# A nanobody against a bacterial RelE/ParE family toxin

The target was a bacterial type II toxin-antitoxin system toxin of the RelE/ParE family.

Target sequence: MMASNLIWEEEAIDDRADYFEWLYQQNPKAAEDADQYIEDTVDLLIENPFLGKDSEIVSGVRVLIIKGLSLNVYYQEGHGTVKVLRVLHQSRNIAKLI

Starting nanobody, numbered sequentially along the chain: QVQLVESGGGLVQPGGSLRLSCVASGFTSDGYVINWFRQAPGKEREFVAGVDSYTGSTYYADSVKGRFTVSRDDAKNTVYLQMNSLKPEDTGVYYCKRHDFDEFLVLWGQGTQVTVSS

Here is the predicted structure of the unmutated complex.
Amino acid sequence: MMASNLIWEEEAIDDRADYFEWLYQQNPKAAEDADQYIEDTVDLLIENPFLGKDSEIVSGVRVLIIKGLSLNVYYQEGHGTVKVLRVLHQSRNIAKLI
Amino acid sequence: QVQLVESGGGLVQPGGSLRLSCVASGFTSDGYVINWFRQAPGKEREFVAGVDSYTGSTYYADSVKGRFTVSRDDAKNTVYLQMNSLKPEDTGVYYCKRHDFDEFLVLWGQGTQVTVSS
Repeated sequence: MMASNLIWEEEAIDDRADYFEWLYQQNPKAAEDADQYIEDTVDLLIENPFLGKDSEIVSGVRVLIIKGLSLNVYYQEGHGTVKVLRVLHQSRNIAKLI
Repeated sequence: QVQLVESGGGLVQPGGSLRLSCVASGFTSDGYVINWFRQAPGKEREFVAGVDSYTGSTYYADSVKGRFTVSRDDAKNTVYLQMNSLKPEDTGVYYCKRHDFDEFLVLWGQGTQVTVSS
């Protein structure tokens, strides 16, 4: 039920950094707040790995939607581990990126 | 302006029951997660139980599964933790944590003390 650990894949770390840098250029305070919120939201998956819904596009992948930031968190759950695969703007074509 | 307040803690004998309340005020949102955590003296804060407002799904730490139940009264903006078959190891300060998806914030309550002893 709970995850034993949560791992950020390298691509998800890069996605998160890219989003931060983009937003920081516009509003540094908003970038800092958004980044903390991303971290806090993803951490919910430790207590409930099924909080996101099944992706209808990529088998075995779930999506946790952060609607206020227009971001989708793509992740997998298995064997007590949550792996965060990508953090992408909701307009992106996920089938090409995972 | 937003506030999260726990109540309902107290002293109870082993095998007893308590119901904790987590009352949210100042929120207008439909989308949230409430997680209950507890902390015993000298220990780290640990997850106990939670609820996801989207699906109404409840989830529990293994140590409390079958004994504790989370429920909601949305009209009162309240989440409850019903604690049955209490054990001395359930002793601690219980906190509710609200992750609000519409307000984009995370808020902790101040905690309520639960003591289970003979």

All structures and binding outcomes here were computed, and none was measured.

## The CDR3 loop

The first mutant carried p.Phe104Ala, removing a CDR3 ring that lay against the target's Tyr37 and Gly68. It behaved as an improved binder in the prediction and became the incumbent. Ala104 kept both neighbours and reached target Leu69, while the binder's Phe101 gained contact with target Leu64 and a backbone hydrogen bond to Gly68. The smaller side chain probably let the loop settle closer.

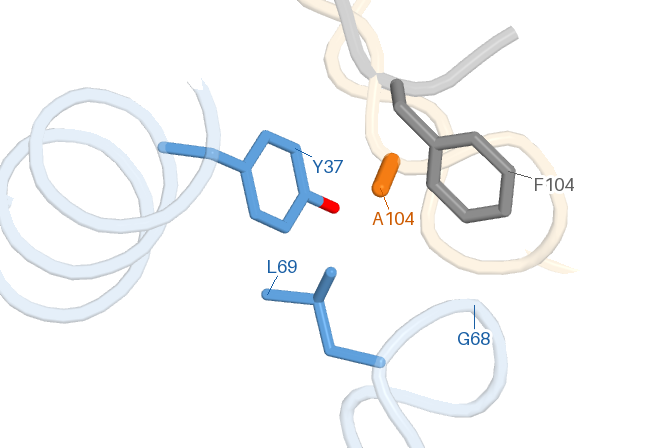
Binder edit p.Phe104Ala, with the old side chain gray, the new one orange, and target Tyr37, Gly68 and Leu69 blue. Dashes in these pictures mark polar contacts in a single prediction; the discussion ignores those that don't recur across predictions.

Next came p.His99Gln with p.Asp102Ser. His99 hydrogen-bonded to target Tyr37 and Thr41 and also touched Asp40 and Leu44, whereas Asp102 only grazed target Lys67 and Gly68. This mutant was predicted to bind far worse than the incumbent. It could not be placed reliably on the target. The well-connected histidine seemed the likelier loss, but the two effects could not be separated.

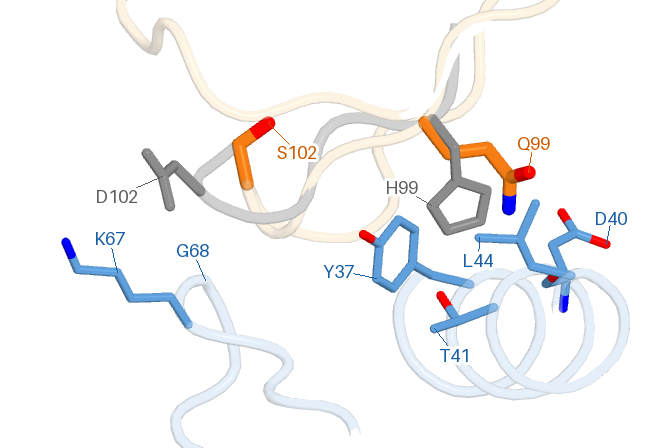
Edits p.His99Gln and p.Asp102Ser laid onto the earlier pose, with target Tyr37, Asp40, Thr41, Leu44, Lys67 and Gly68.

## The CDR1 and CDR2 face

In CDR2, p.Asp52Thr and p.Tyr59Thr came together. Asp52 rested on target Leu51, and Tyr59 on target Glu47 and Asn48. With both introduced, the computed verdict was severe impairment. No trustworthy complex emerged. A threonine could hardly have matched the tyrosine's reach, though either edit may have contributed.

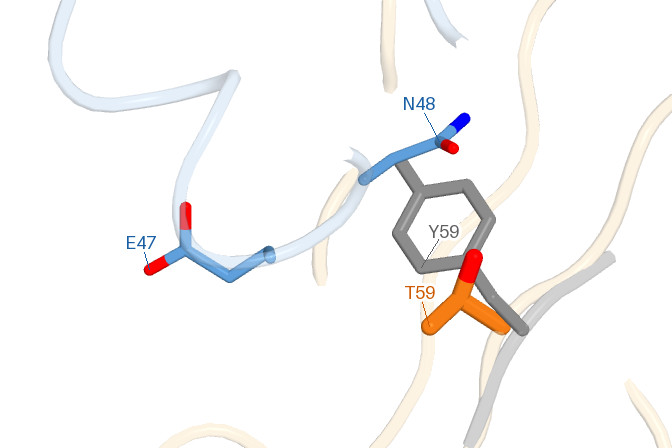
Edit p.Tyr59Thr laid onto the earlier pose, beside target Glu47 and Asn48.

The edit p.Val33Ile lengthened a CDR1 side chain that sat against target Leu44 and Leu51. In the model, it seemed to hurt binding badly. Ile33 touched the same leucines, so the contacts did not explain the drop. There may simply have been too little room for another carbon.

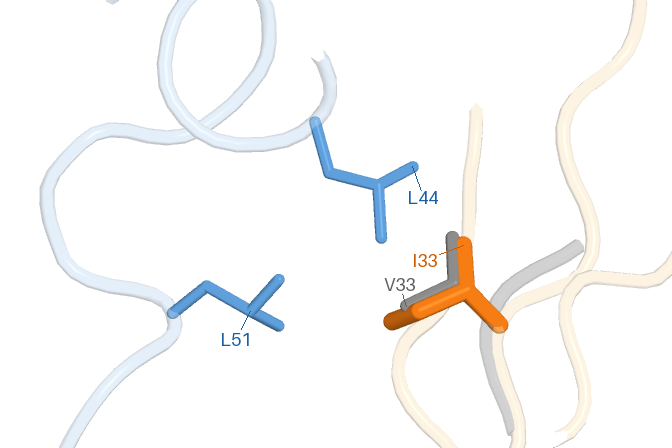
Edit p.Val33Ile with target Leu44 and Leu51.

The edit p.Tyr59Asn put a short amide in place of the ring lying over target Glu47 and Asn48. This mutant fell far below the incumbent in predicted binding. Asn59 only brushed target Met1, Met2 and Glu47. The binder's framework Phe47 lost target Met2 and Glu47, and its Val33 lost Leu44, although its Asp102 moved against Lys67. The tyrosine apparently helped seat this whole side of the nanobody.

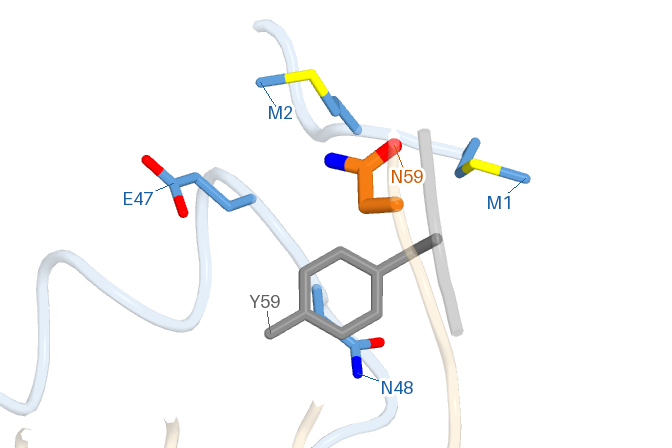
Edit p.Tyr59Asn with target Met1, Met2, Glu47 and Asn48.

With p.Tyr59Leu, the same ring gave way to an aliphatic side chain. The mutant behaved as a badly compromised binder in the calculation. Leu59 hardly reached target Glu47, and the binder's Phe47 and Val33 lost the same partners as before. Its Asp102 gained contact with target Lys67 and a backbone hydrogen bond to Gly68, evidently too little to compensate. Hydrophobicity alone did not seem to replace a long, flat ring.

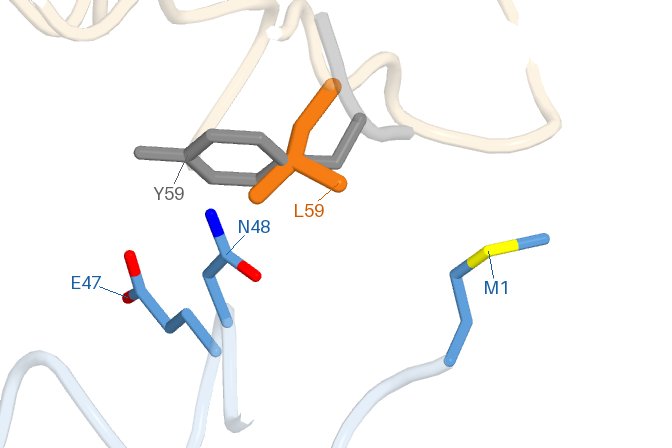
Edit p.Tyr59Leu with target Met1, Glu47 and Asn48.

Another CDR2 tyrosine, which only skimmed target Leu51 and Ile65, was changed by p.Tyr54Ile. This mutant was expected to bind about as well as the incumbent, which stayed in place. Ile54 made no lasting contact with the target, suggesting that the ring had contributed little.

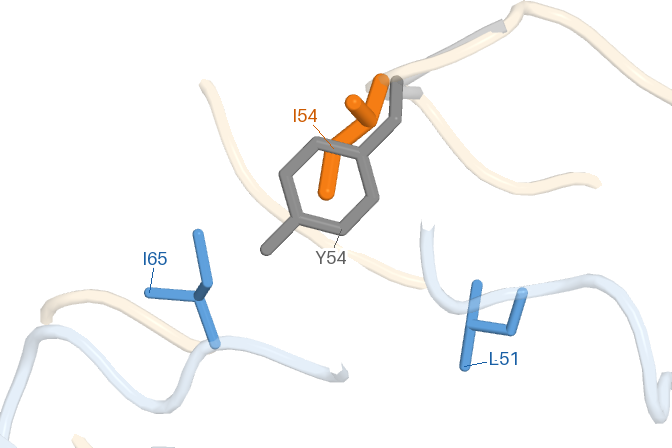
Edit p.Tyr54Ile with target Leu51 and Ile65.

The edit p.Val33Ser set a small polar residue where valine had met target Leu44 and Leu51. The predicted verdict was a large impairment. The model found no dependable binding arrangement. Serine presumably covered the leucines poorly, and together with the isoleucine result this pointed to a need for both hydrophobicity and the right size.

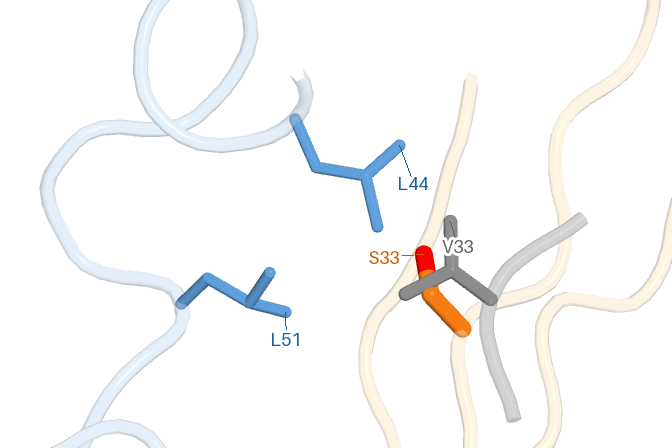
Edit p.Val33Ser with target Leu44 and Leu51.

Then p.Tyr59Glu replaced the ring over target Glu47 and Asn48 with an acid. It appeared to do great harm to computed binding. Glu59 made only glancing contact with target Met1 and Glu47, and the binder's Phe47 again lost Met2 and Glu47 while its Asp102 gained Lys67. Repulsion from target Glu47 was possible, but uncharged replacements had also fared badly, so the missing ring was the simpler explanation.

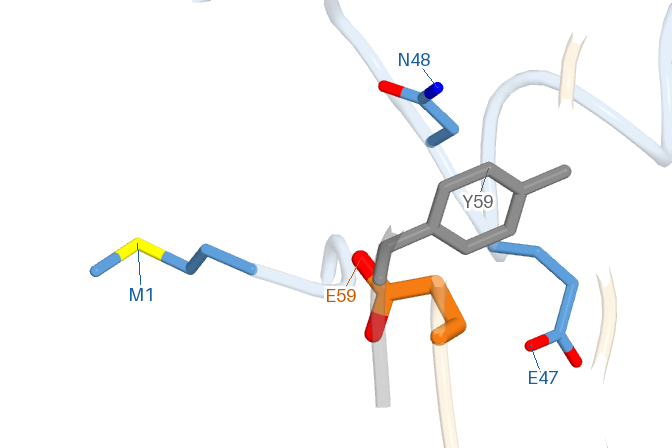
Edit p.Tyr59Glu with target Met1, Glu47 and Asn48.

## The edges of the interface

The next mutant combined p.Tyr54Asp in CDR2 with p.Leu105Ile in CDR3. Tyr54 had lightly touched target Leu51 and Ile65, and Leu105 had grazed target Tyr37. The pair outperformed the incumbent in the prediction, and both edits were carried forward. Asp54 now brushed target Lys53, while Ile105 still only grazed Tyr37. Attraction between the acid and the lysine may have helped, but neither edit was tested alone.

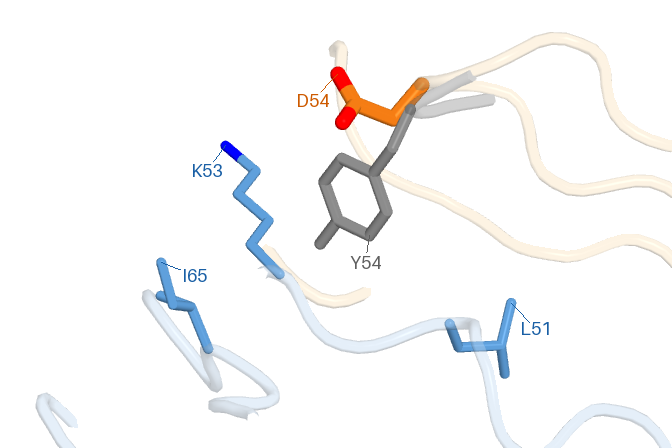
Edit p.Tyr54Asp with target Leu51, Lys53 and Ile65.

In CDR1, p.Gly31Asn added a side chain at a position with no stable target contact. The mutant behaved as an improved binder in the model and became the incumbent. Asn31 did not engage the target either. Elsewhere, the binder's His99 picked up a hydrogen bond to target Tyr37, also seen in earlier models, and its Phe101 lost contact with Thr41. Any benefit was probably indirect, perhaps through loop shape.

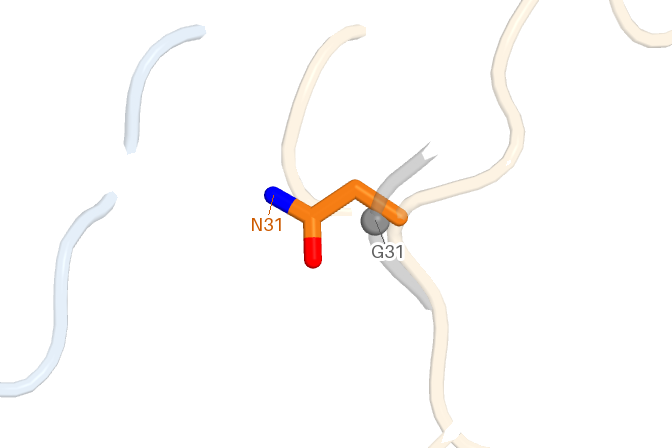
Edit p.Gly31Asn, with no target residue close enough to be drawn.

## CDR3 against the target's helix and strand

The edit p.His99Met exchanged the imidazole that hydrogen-bonded to target Tyr37 and Thr41, and lay against Asp40 and Leu44, for a flexible thioether. This mutant was predicted to bind far worse. No convincing placement was found. Methionine offered comparable bulk, but probably could not supply the ring's shape or its hydrogen bonds.

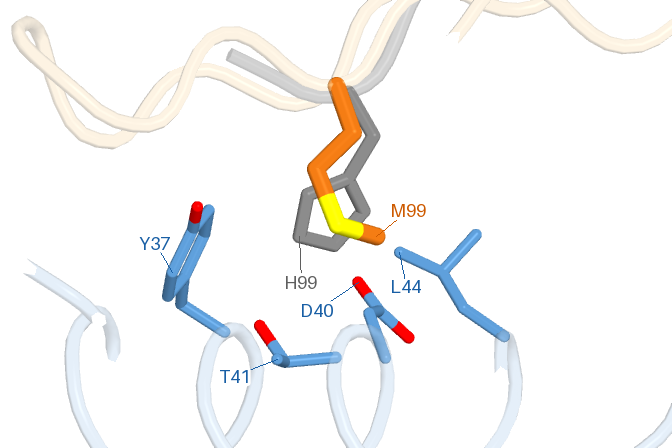
Edit p.His99Met laid onto the earlier pose, with target Tyr37, Asp40, Thr41 and Leu44.

Two residues along was p.Phe101Arg. Phe101 nestled against target Leu44 and Leu64, and its backbone hydrogen-bonded to that of target Lys67 and Gly68. With arginine there, the computed verdict was heavy impairment. The complex could no longer be modelled with confidence, plausibly because a charged side chain was a poor partner for the leucines.

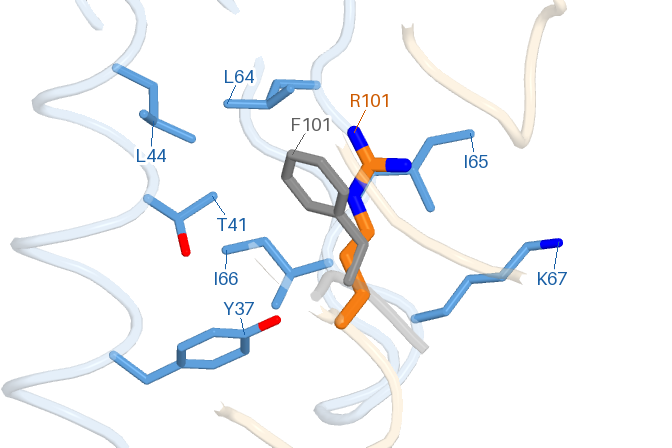
Edit p.Phe101Arg amid target residues including Leu44, Leu64 and Lys67.

The edit p.His99Gln returned, this time with p.Ile105Phe. His99 held its hydrogen bonds to target Tyr37 and Thr41, while Ile105 lay at the fringe of Tyr37. The pair seemed to weaken predicted binding sharply. Gln99 kept the histidine's neighbours and the bond to Thr41 but lost the one to Tyr37, and Phe105 remained marginal. That fitted a need for histidine, although the new phenylalanine could have shared the blame.

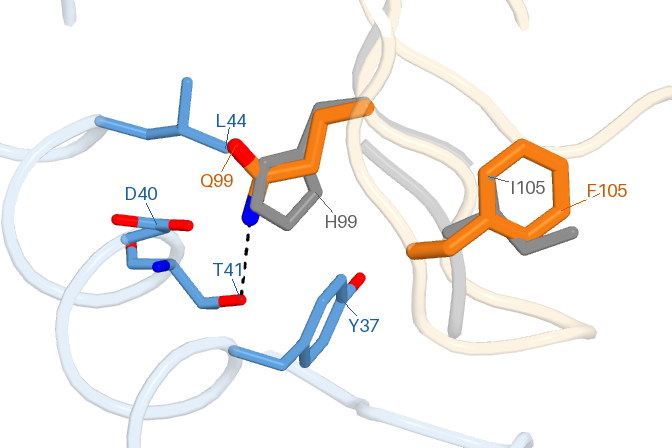
Edits p.His99Gln and p.Ile105Phe with target Tyr37, Asp40, Thr41 and Leu44.

With p.Phe101Ser, the ring against target Leu44 and Leu64 shrank to a small hydroxyl side chain. The mutant stood far below the incumbent in modelled binding. Ser101 hydrogen-bonded to the target backbone at Ile65 and Lys67 and kept the main-chain bond to Gly68, but left the leucines. The binder's Val106 gained target Asp40, while its His99 lost its packing with Tyr37 and its bonds to Tyr37 and Thr41. New polar contacts apparently could not replace an anchor that also positioned the histidine.

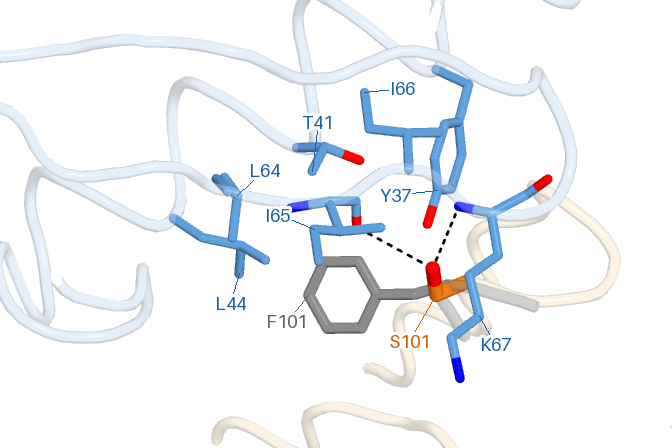
Edit p.Phe101Ser amid target residues including Leu44, Leu64, Ile65 and Lys67.

The edit p.Asp100Gly removed the side chain from a residue that reached target Tyr37 through a backbone hydrogen bond. The mutant behaved as the incumbent's equal in the prediction and was not kept. Gly100 preserved that bond, and the binder's Asp102 added a backbone bond to target Gly68. The main chain seemed to be what mattered at position 100.

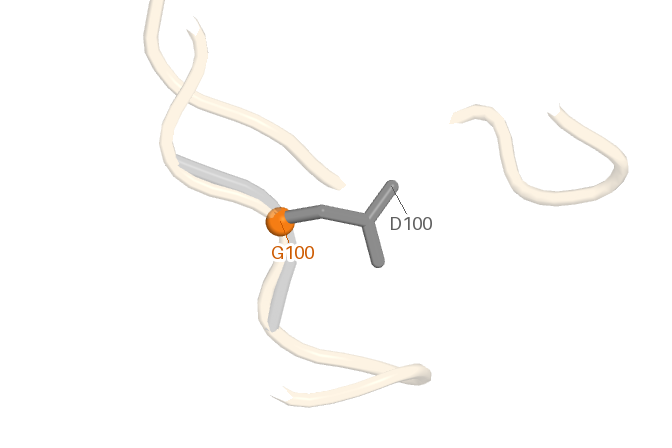
Edit p.Asp100Gly, with no target residue drawn.

The edit p.Phe101Val offered target Leu44 and Leu64 a smaller hydrophobic partner than the phenyl ring. This mutant was expected to bind far worse. It yielded no reliable complex. Valine was probably too short to span the leucines, so with arginine and serine in mind, the site seemed to need both bulk and nonpolar character.

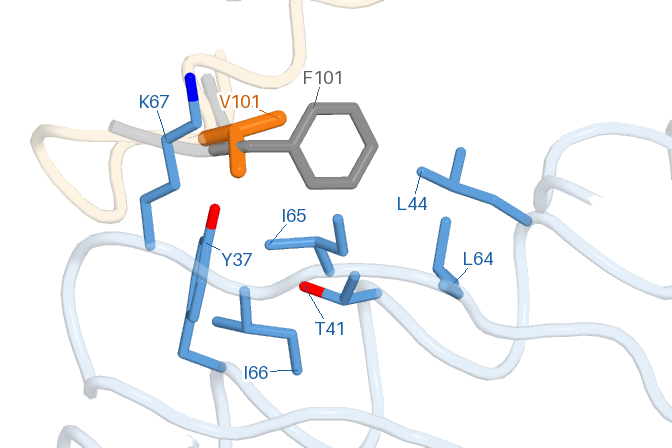
Edit p.Phe101Val amid target residues including Leu44, Leu64 and Lys67.

## The whole interface

The best design carried p.Gly31Asn, p.Tyr54Asp, p.Phe104Ala and p.Leu105Ile. It was predicted to bind far better than the starting nanobody, and its interface was modelled with confidence.

Final sequence: QVQLVESGGGLVQPGGSLRLSCVASGFTSDNYVINWFRQAPGKEREFVAGVDSDTGSTYYADSVKGRFTVSRDDAKNTVYLQMNSLKPEDTGVYYCKRHDFDEAIVLWGQGTQVTVSS

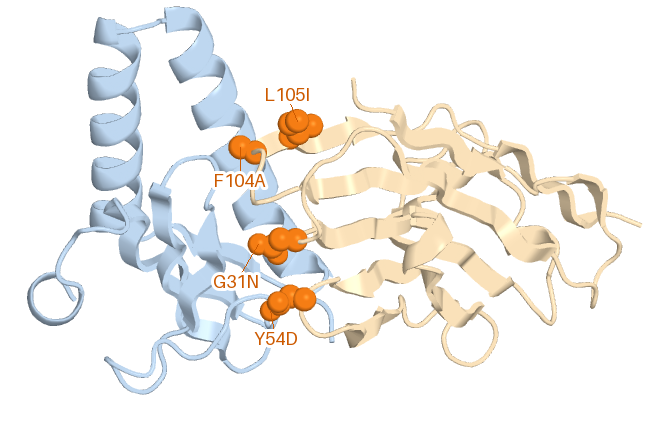
The final complex, with the target pale blue, the binder pale orange and the side chains that differ from the start as orange spheres.

## What this target wants from a binder

The predictions favored an interface carried by four binder residues. His99 supplied a polar ring that hydrogen-bonded to target Tyr37 and Thr41, and Phe101 a large hydrophobic ring against target Leu44 and Leu64, with backbone bonds to Lys67 and Gly68. Tyr59 lay across target Glu47 and Asn48 and seemed to keep the binder's Phe47 in contact. Val33 provided a compact hydrophobic side chain against target Leu51.

Predicted gains came from around those anchors: a small residue at binder position 104, asparagine at 31, and Asp54 together with Ile105. Position 100 could lose its side chain with no evident cost. The models argued against giving up the rings at 59, 99 or 101, even for other hydrophobic residues, and against making position 33 larger or small and polar.